# Designing a minibinder for a mycobacterial acyl-CoA thioesterase

Target, an acyl-CoA thioesterase from Mycobacteriaceae: MTHGNTGTHRSDVADFVVTRSVSTRWADIDLFGHMTASVYGQLFDTAINGWLVQEAGYEPERAGIIGVVAHYECDYHREVRFPEALTVGLRVDSIGRTSVTYHAALFGAAGPDGQPRHLAAEARWVHVYIDRLRRRPVEIPSELRAFLELTGDRR

Starting binder, 88 residues: MRRRSVSDRPKNDDILDVEIEFEEDEEELIERFKNKIHKFRVKVKLSDGRVVEATAWALYNPRTNILRVAFVIPAEGISPAVADFKFR

Computed backbone of the complex, before any changes:
Amino acid sequence: MTHGNTGTHRSDVADFVVTRSVSTRWADIDLFGHMTASVYGQLFDTAINGWLVQEAGYEPERAGIIGVVAHYECDYHREVRFPEALTVGLRVDSIGRTSVTYHAALFGAAGPDGQPRHLAAEARWVHVYIDRLRRRPVEIPSELRAFLELTGDRR
Amino acid sequence: MRRRSVSDRPKNDDILDVEIEFEEDEEELIERFKNKIHKFRVKVKLSDGRVVEATAWALYNPRTNILRVAFVIPAEGISPAVADFKFR
């Protein structure tokens, strides 16, 4: 586990144009006062879908084409505490015909004396878009694809 | 403010120029789109000379000082396109 930018290839919150606030919950804390590993996936899922719903106009309850999780990987770097204000940095790494791959990073609260937020966890997260009724992969809708292009380029 | 950019996405050869008329100045646009994406309407000049309205989203990147606009024109069957507007 590392803190700060000692290795030069750790994610930094400043690397992300899109950030989302998430919170620790009392129910997520184990007997030792730490967030359990499974909760990190829930936080990423919440941040990604919240972004789509609130900013892309995605309406999963009504959409004929929905994104489902096909795969994700998560690396755990540092524990977080309750209560702690967390930030998820979110970036679209690639957009395929039917799939979207996100890079998402969870950062802890800012440290005292201006210390940078530490990286708690990060994930590679894959959605595949499917026809809701037929449950088959389909092309990502054009408006959603346009929205996703806003953050996906290293330009 | 009126800005002109060329789409820099290789998948959309039908659009040579994008002209967008903003009611806000640059400082207001930065505040509006910093870390926040908004849907709005734009006028896009097509390669055949027609000007059509499109649905767009925008995001400002403070590290590059670029406002990125992504848009679609469903009636024309045009793939999503991106235009970048450098500020200052």

The site centres on the target's helix from Ser142 to Leu150, flanked by Ala14, Asp15 and Val17 and by a charged tail ending at Arg155. The binder lays its strands across this helix. All structures and binding effects here come from computation, not experiment.

Every change is in the binder, and each mutant is built on and compared with the running best, initially the starting design.

## p.Lys39Ser, p.Ala58Asn

Lys39 grazes target Glu143, and Ala58 grazes target Leu150. The pair is predicted to weaken binding and is dropped. No reliable complex emerges, and such marginal contacts do little to explain why.

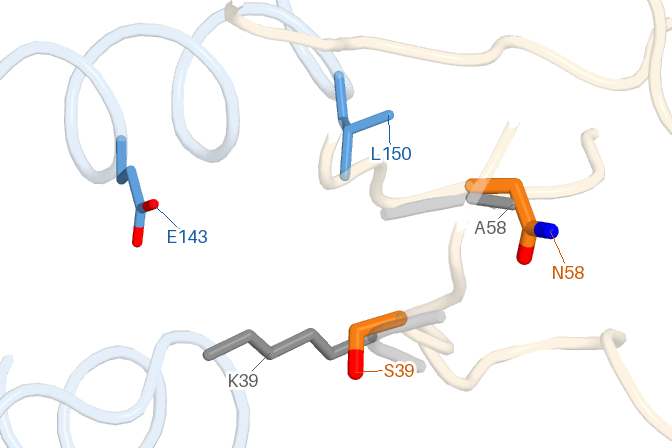
p.Ala58Asn and p.Lys39Ser near target Glu143 and Leu150, with old side chains gray, new ones orange and target residues blue. These views use one predicted model apiece and draw its polar contacts as dashes; a bond that most other predictions lack is treated as absent in the text.

## p.Asp8Tyr, p.Ile37Phe, p.Arg68Leu, p.Val82Lys

Asp8 skims target Arg155. Ile37 rests on the target's Phe147 and Leu150, Arg68 on its Leu150 and Val82 on its Glu149. Computed binding goes down sharply, and the mutant is discarded. Its placement is uncertain, perhaps because three packing residues change together.

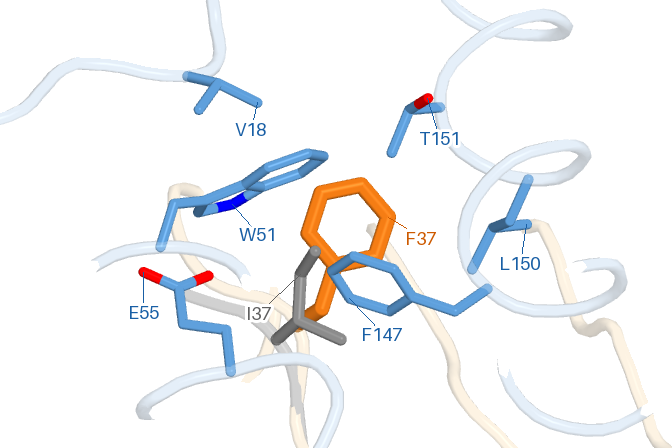
p.Ile37Phe beside target Trp51, Phe147 and Leu150.

## p.Arg9Lys, p.Leu59Lys, p.Arg63Tyr, p.Arg68Lys

Arg9 and Arg63 form salt bridges with target Glu149 and Asp15, respectively, and Arg63 also hydrogen-bonds to nearby target backbone. Leu59 meets target Val17, and Arg68 target Leu150. This mutant is less likely to bind, by the model, so the starting design stays. It has no dependable docking position; losing Arg63's bonds or putting charge against Val17 could contribute.

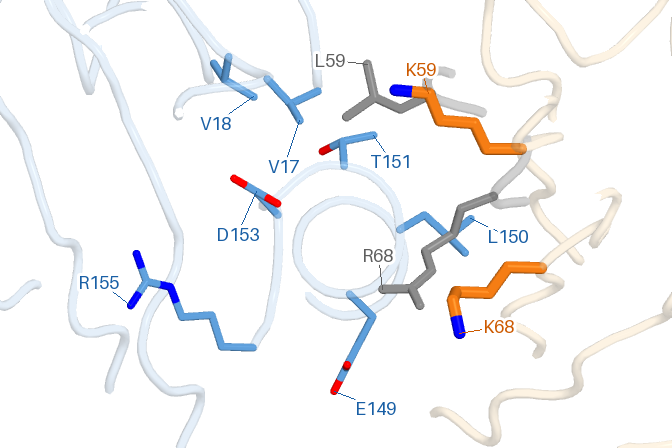
p.Arg68Lys and p.Leu59Lys near target Val17, Glu149 and Leu150.

## p.Thr55Val, p.Trp57Phe

Binder Thr55 only brushes target Glu143, while Trp57 covers the target's Glu143, Ala146, Phe147 and Leu150. The pair is predicted to strengthen binding and becomes the running best. Phe57 keeps those contacts with a smaller ring, and Val55 now packs against Glu143. Both side chains are wholly nonpolar, which may suit this largely hydrophobic helix face.

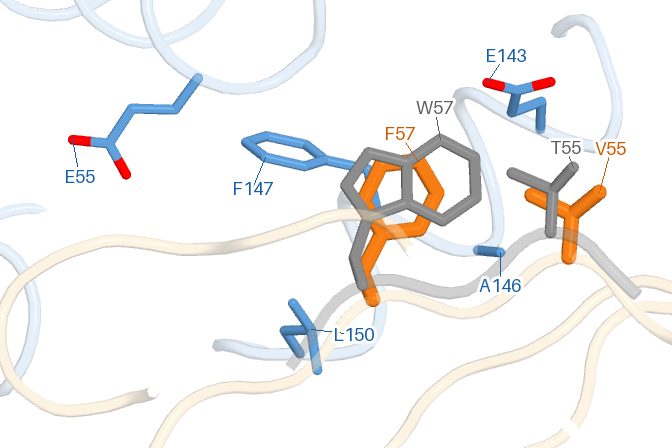
p.Trp57Phe and p.Thr55Val against target Glu143, Ala146, Phe147 and Leu150.

## p.Ile37Val, p.Arg63Lys, p.Val82Phe, p.Ala83Asp

Ile37 touches the target's Trp51, Phe147 and Leu150 and makes a backbone hydrogen bond to its Glu55. Arg63 pairs with target Asp15, Val82 meets target Glu149, and Ala83 has no stable partner. The set is predicted to be deleterious and is not kept. Val37 loses Trp51, Phe82 retains Glu149, and Asp83 finds nothing. Lys63 bonds to the backbone of target Ala14 but gives up the salt bridge, a plausible cost.

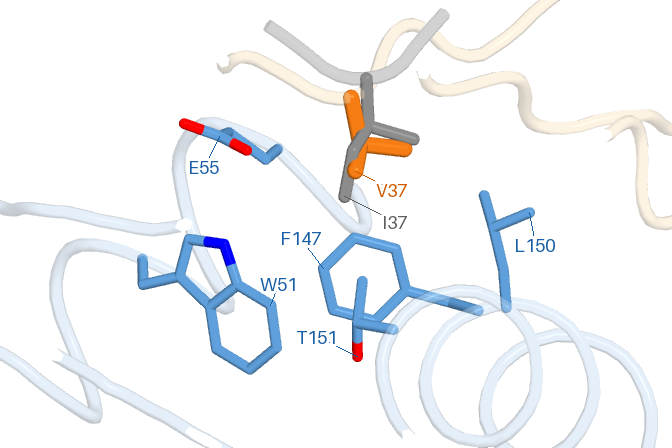
p.Ile37Val near target Trp51, Glu55, Phe147 and Leu150.

## p.Arg9Glu, p.Val55Ala, p.Tyr60Phe, p.Phe71Pro

Arg9 now lacks a stable partner, and Val55 rests on target Glu143. Tyr60 and Phe71 skim target Val17 and Ala146, respectively. Computed binding goes down, leaving the running best as it is. Ala55 no longer reaches Glu143, though binder Val72 does, and binder Pro80 loses Ala146. Proline at 71 may also disturb its strand by removing a backbone hydrogen-bond donor.

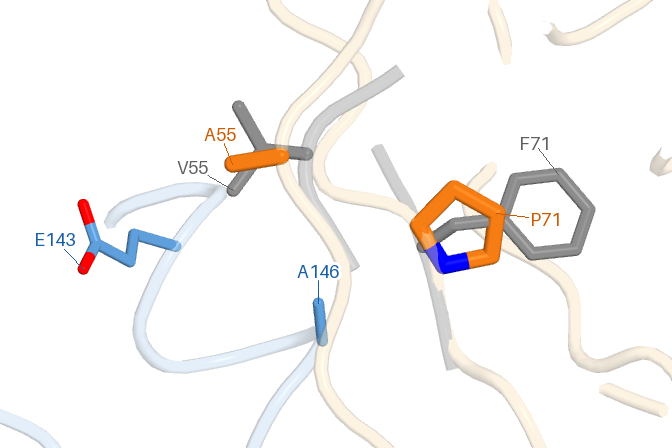
p.Val55Ala and p.Phe71Pro near target Glu143 and Ala146.

## p.Ile37Ser, p.Pro80Val

Ile37 lies against the target's Trp51, Phe147 and Leu150, and Pro80 against its Ser142, Arg145 and Ala146. Together the changes are predicted to be beneficial, and both are carried forward. Ser37 keeps only the backbone bond to target Glu55, while Val80 holds Arg145 and Ala146. Binder Ala70 loses target Leu150, but Arg68 gains a hydrogen bond to the backbone of target Glu149. The binder may settle differently, since the changed residues' own contacts do not explain the gain.

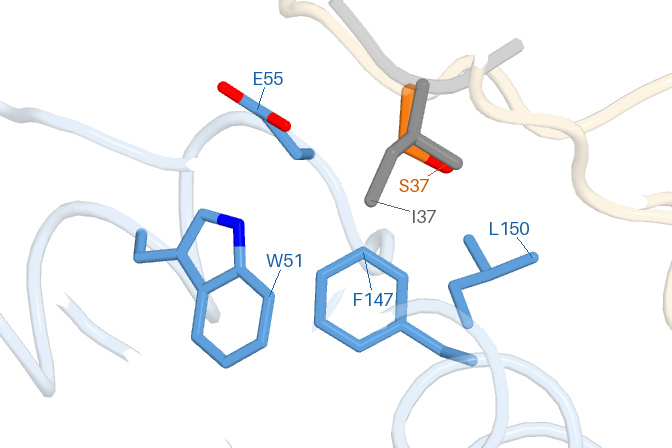
p.Ile37Ser beside target Trp51, Glu55, Phe147 and Leu150.

## p.Ser37Ala, p.Leu59Phe, p.Ala70Gln, p.Phe71Leu

Ser37 bonds through backbone to target Glu55, and Leu59 contacts target Val17 and Leu150. Ala70 sits on target Ala146, which Phe71 just reaches. The mutant is far less likely to bind, by the model, and is set aside. No convincing complex forms, possibly because larger side chains at 59 and 70 crowd the helix.

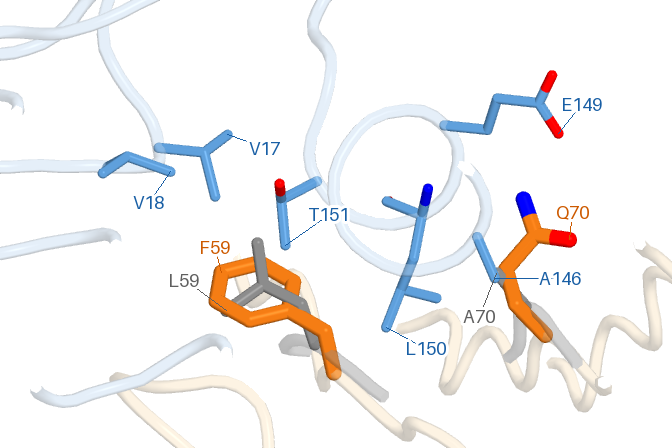
p.Leu59Phe and p.Ala70Gln near target Val17, Ala146 and Leu150.

## p.Leu59Lys, p.Arg68Glu, p.Val72Ser, p.Val80Ile

Leu59 spans target Val17 and Leu150. Arg68 hydrogen-bonds to the backbone of target Glu149 and Gly152 and lies against its Leu150 and Arg154. Val72 touches target Ser142, and Val80 target Arg145 and Ala146. These changes are predicted to weaken binding greatly, and none is kept. The binder cannot be placed reliably. Glutamate cannot donate arginine's hydrogen bonds, and lysine probably fits poorly between nonpolar residues.

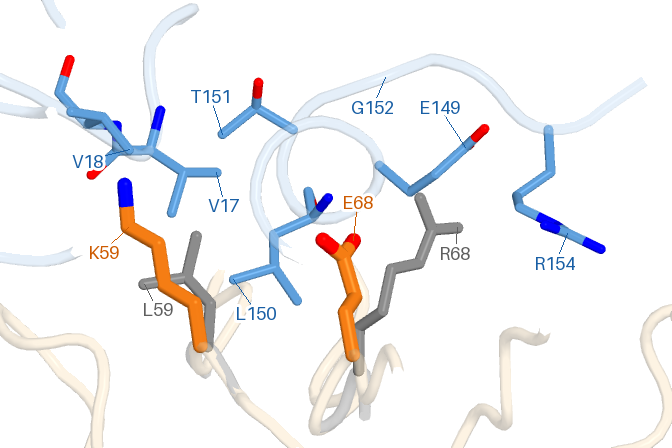
p.Arg68Glu and p.Leu59Lys, overlaid on the earlier pose, near target Val17, Glu149, Leu150 and Arg154.

## p.Val80Gln, p.Val82His

Val80 contacts target Arg145 and Ala146, and Val82 target Glu149 and Arg154. The model finds this pair less likely to bind, so both valines stay. Gln80 keeps only Arg145, His82 merely grazes target Arg155, and binder Arg68 loses its packing against Arg154. Compact nonpolar side chains seem to fit better here.

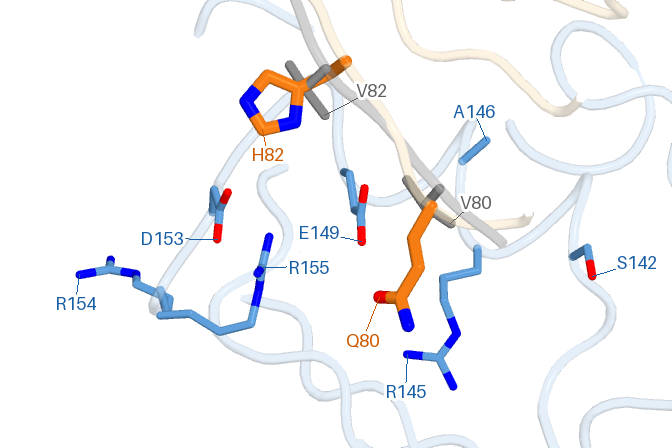
p.Val80Gln and p.Val82His near target Arg145, Ala146, Glu149 and Arg155.

## p.Ser37Lys, p.Phe57Val, p.Val80Gln

Ser37 has its backbone bond to target Glu55, and Val80 rests on target Arg145 and Ala146. Phe57 covers the target's Ala56, Glu143, Ala146, Phe147 and Leu150. Computed binding goes down steeply, and the running best stands. The complex is too uncertain to read, but valine is probably too small to replace the central ring.

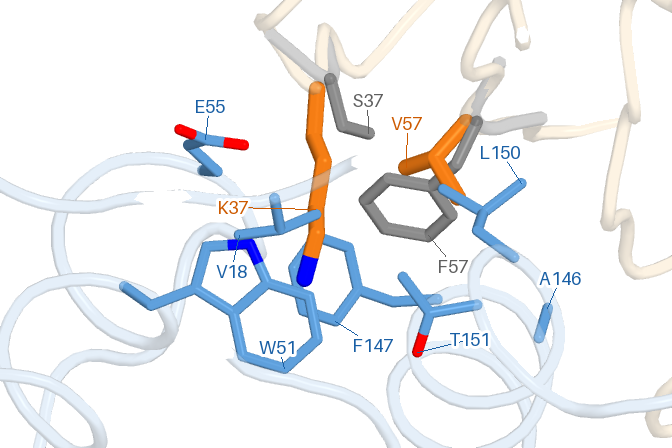
p.Phe57Val and p.Ser37Lys, overlaid on the earlier pose, near target Glu55, Phe147 and Leu150.

## p.Ser37Tyr, p.Phe57Tyr, p.Ala70Phe

Ser37 adjoins target Glu55, Phe57 covers the helix face, and Ala70 meets target Ala146. The trio is predicted to be strongly deleterious and is dropped. No trustworthy arrangement appears. Added bulk at 37 or 70, or a buried hydroxyl at 57, could be responsible.

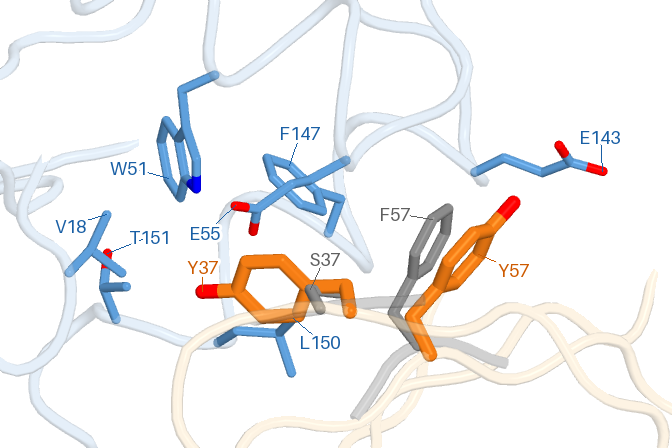
p.Phe57Tyr and p.Ser37Tyr, overlaid on the earlier pose, near target Glu55, Phe147 and Leu150.

## p.Val6Gln, p.Ala58Trp

Val6 brushes target Arg154, and Ala58 target Leu150. The model predicts much weaker binding, and neither change is retained. Gln6 has no stable partner, and Trp58 still only skims Leu150. Binder Leu59 and Ala70 gain packing, but Arg68 loses its bond to the backbone of target Glu149. That hints at a shifted fit without explaining so large a loss.

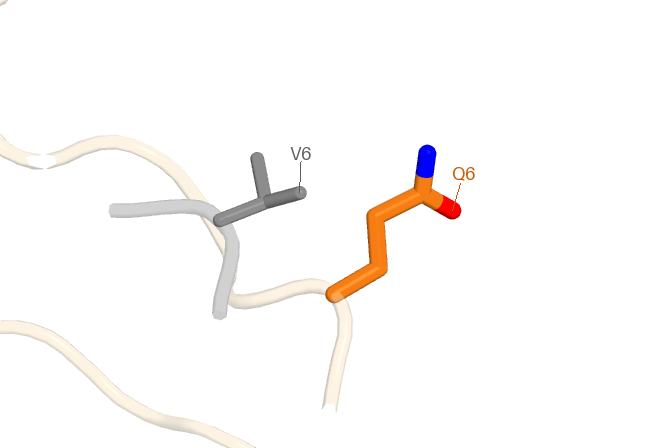
p.Val6Gln, with the old binder overlaid on the new pose and no target residue close enough to draw.

## p.Val6Ser, p.Asp8Glu, p.Ser79Asp

Val6 grazes target Arg154, Asp8 has no lasting contact, and Ser79 grazes target Ser142. Computed binding goes up, making this the running best. Glu8 forms a salt bridge with Arg154, Ser6 has no partner, and Asp79 still skims Ser142. Binder Pro10 now meets target Glu149, and Lys11 pairs with target Glu139, though close to the like-charged Arg145. Closer engagement of the binder's N-terminal segment may account for the gain.

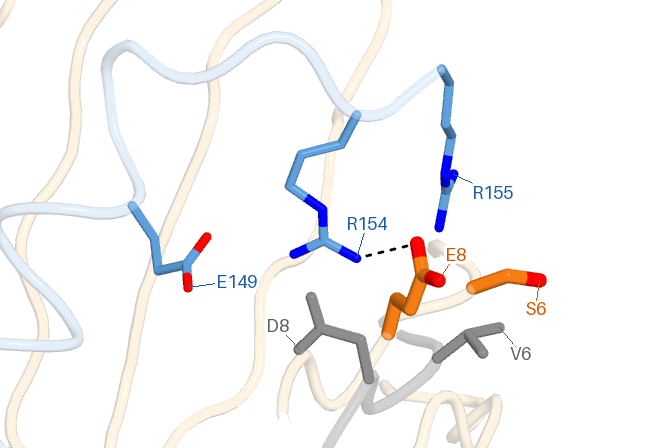
p.Asp8Glu and p.Val6Ser near target Glu149, Arg154 and Arg155.

## p.Glu8Arg, p.Pro10Val, p.Asn12Ser, p.Glu31Arg

Glu8 pairs with target Arg154, and Pro10 lies on target Glu149. Asn12 and Glu31 make no lasting target contact. The set is predicted to strengthen binding and is kept. Val10 retains Glu149, while Ser12 and Arg31 remain unpartnered. Arg8 gives up the salt bridge and sits near the like-charged target Arg155, which cannot explain the gain. The benefit may arise elsewhere: binder Asn35 now hydrogen-bonds to target Thr19, and Leu59 reaches target Val18.

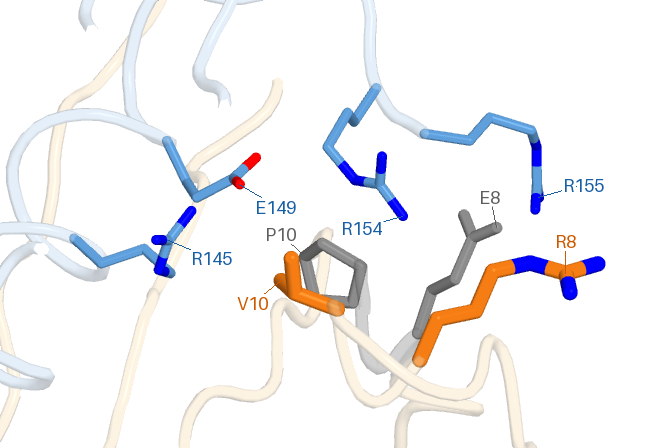
p.Pro10Val and p.Glu8Arg near target Glu149, Arg154 and Arg155.

## The final design

This last mutant is the best overall. It is predicted to bind far better than the starting design, with a confidently modelled interface.

Final binder: MRRRSSSRRVKSDDILDVEIEFEEDEEELIRRFKNKSHKFRVKVKLSDGRVVEAVAFALYNPRTNILRVAFVIPAEGIDVAVADFKFR

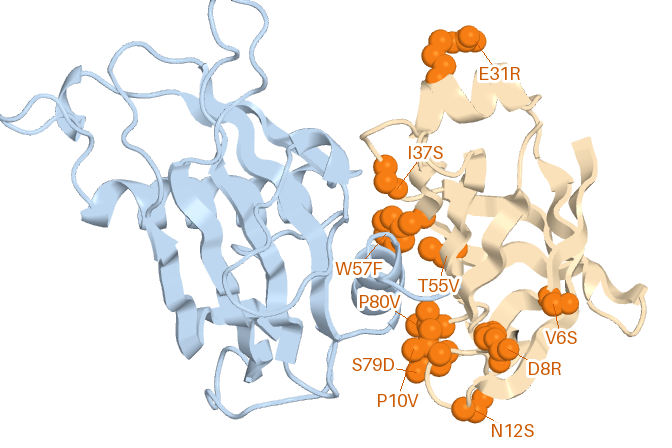
The whole final complex, with the target pale blue, the binder pale orange and side chains that differ from the start as orange spheres.

## What the target wants

The predictions favor a nonpolar centre, with binder Phe57 over the target's Ala146, Phe147 and Leu150, and Leu59 linking Leu150 to Val17 and Val18. Compact side chains surround it: Ala70 and valines at 55, 72, 80 and 82.

At the rim, they favor binder Arg68 bonding to target backbone at the helix end and Arg63 pairing with target Asp15. Binder Lys11 and Lys39 pair with target Glu139 and Glu143, respectively. Asn35 bonds to target Thr19, and Ser37 through backbone to target Glu55. A salt bridge from binder position 8 appears dispensable.

The models argue against bulk at binder positions 37, 58 and 70, charge at 59, polar replacements at 80 and 82, shrinking 57 to valine, and replacing Arg63 or Arg68. Every mutant combines several changes, so these preferences for individual positions remain inferences.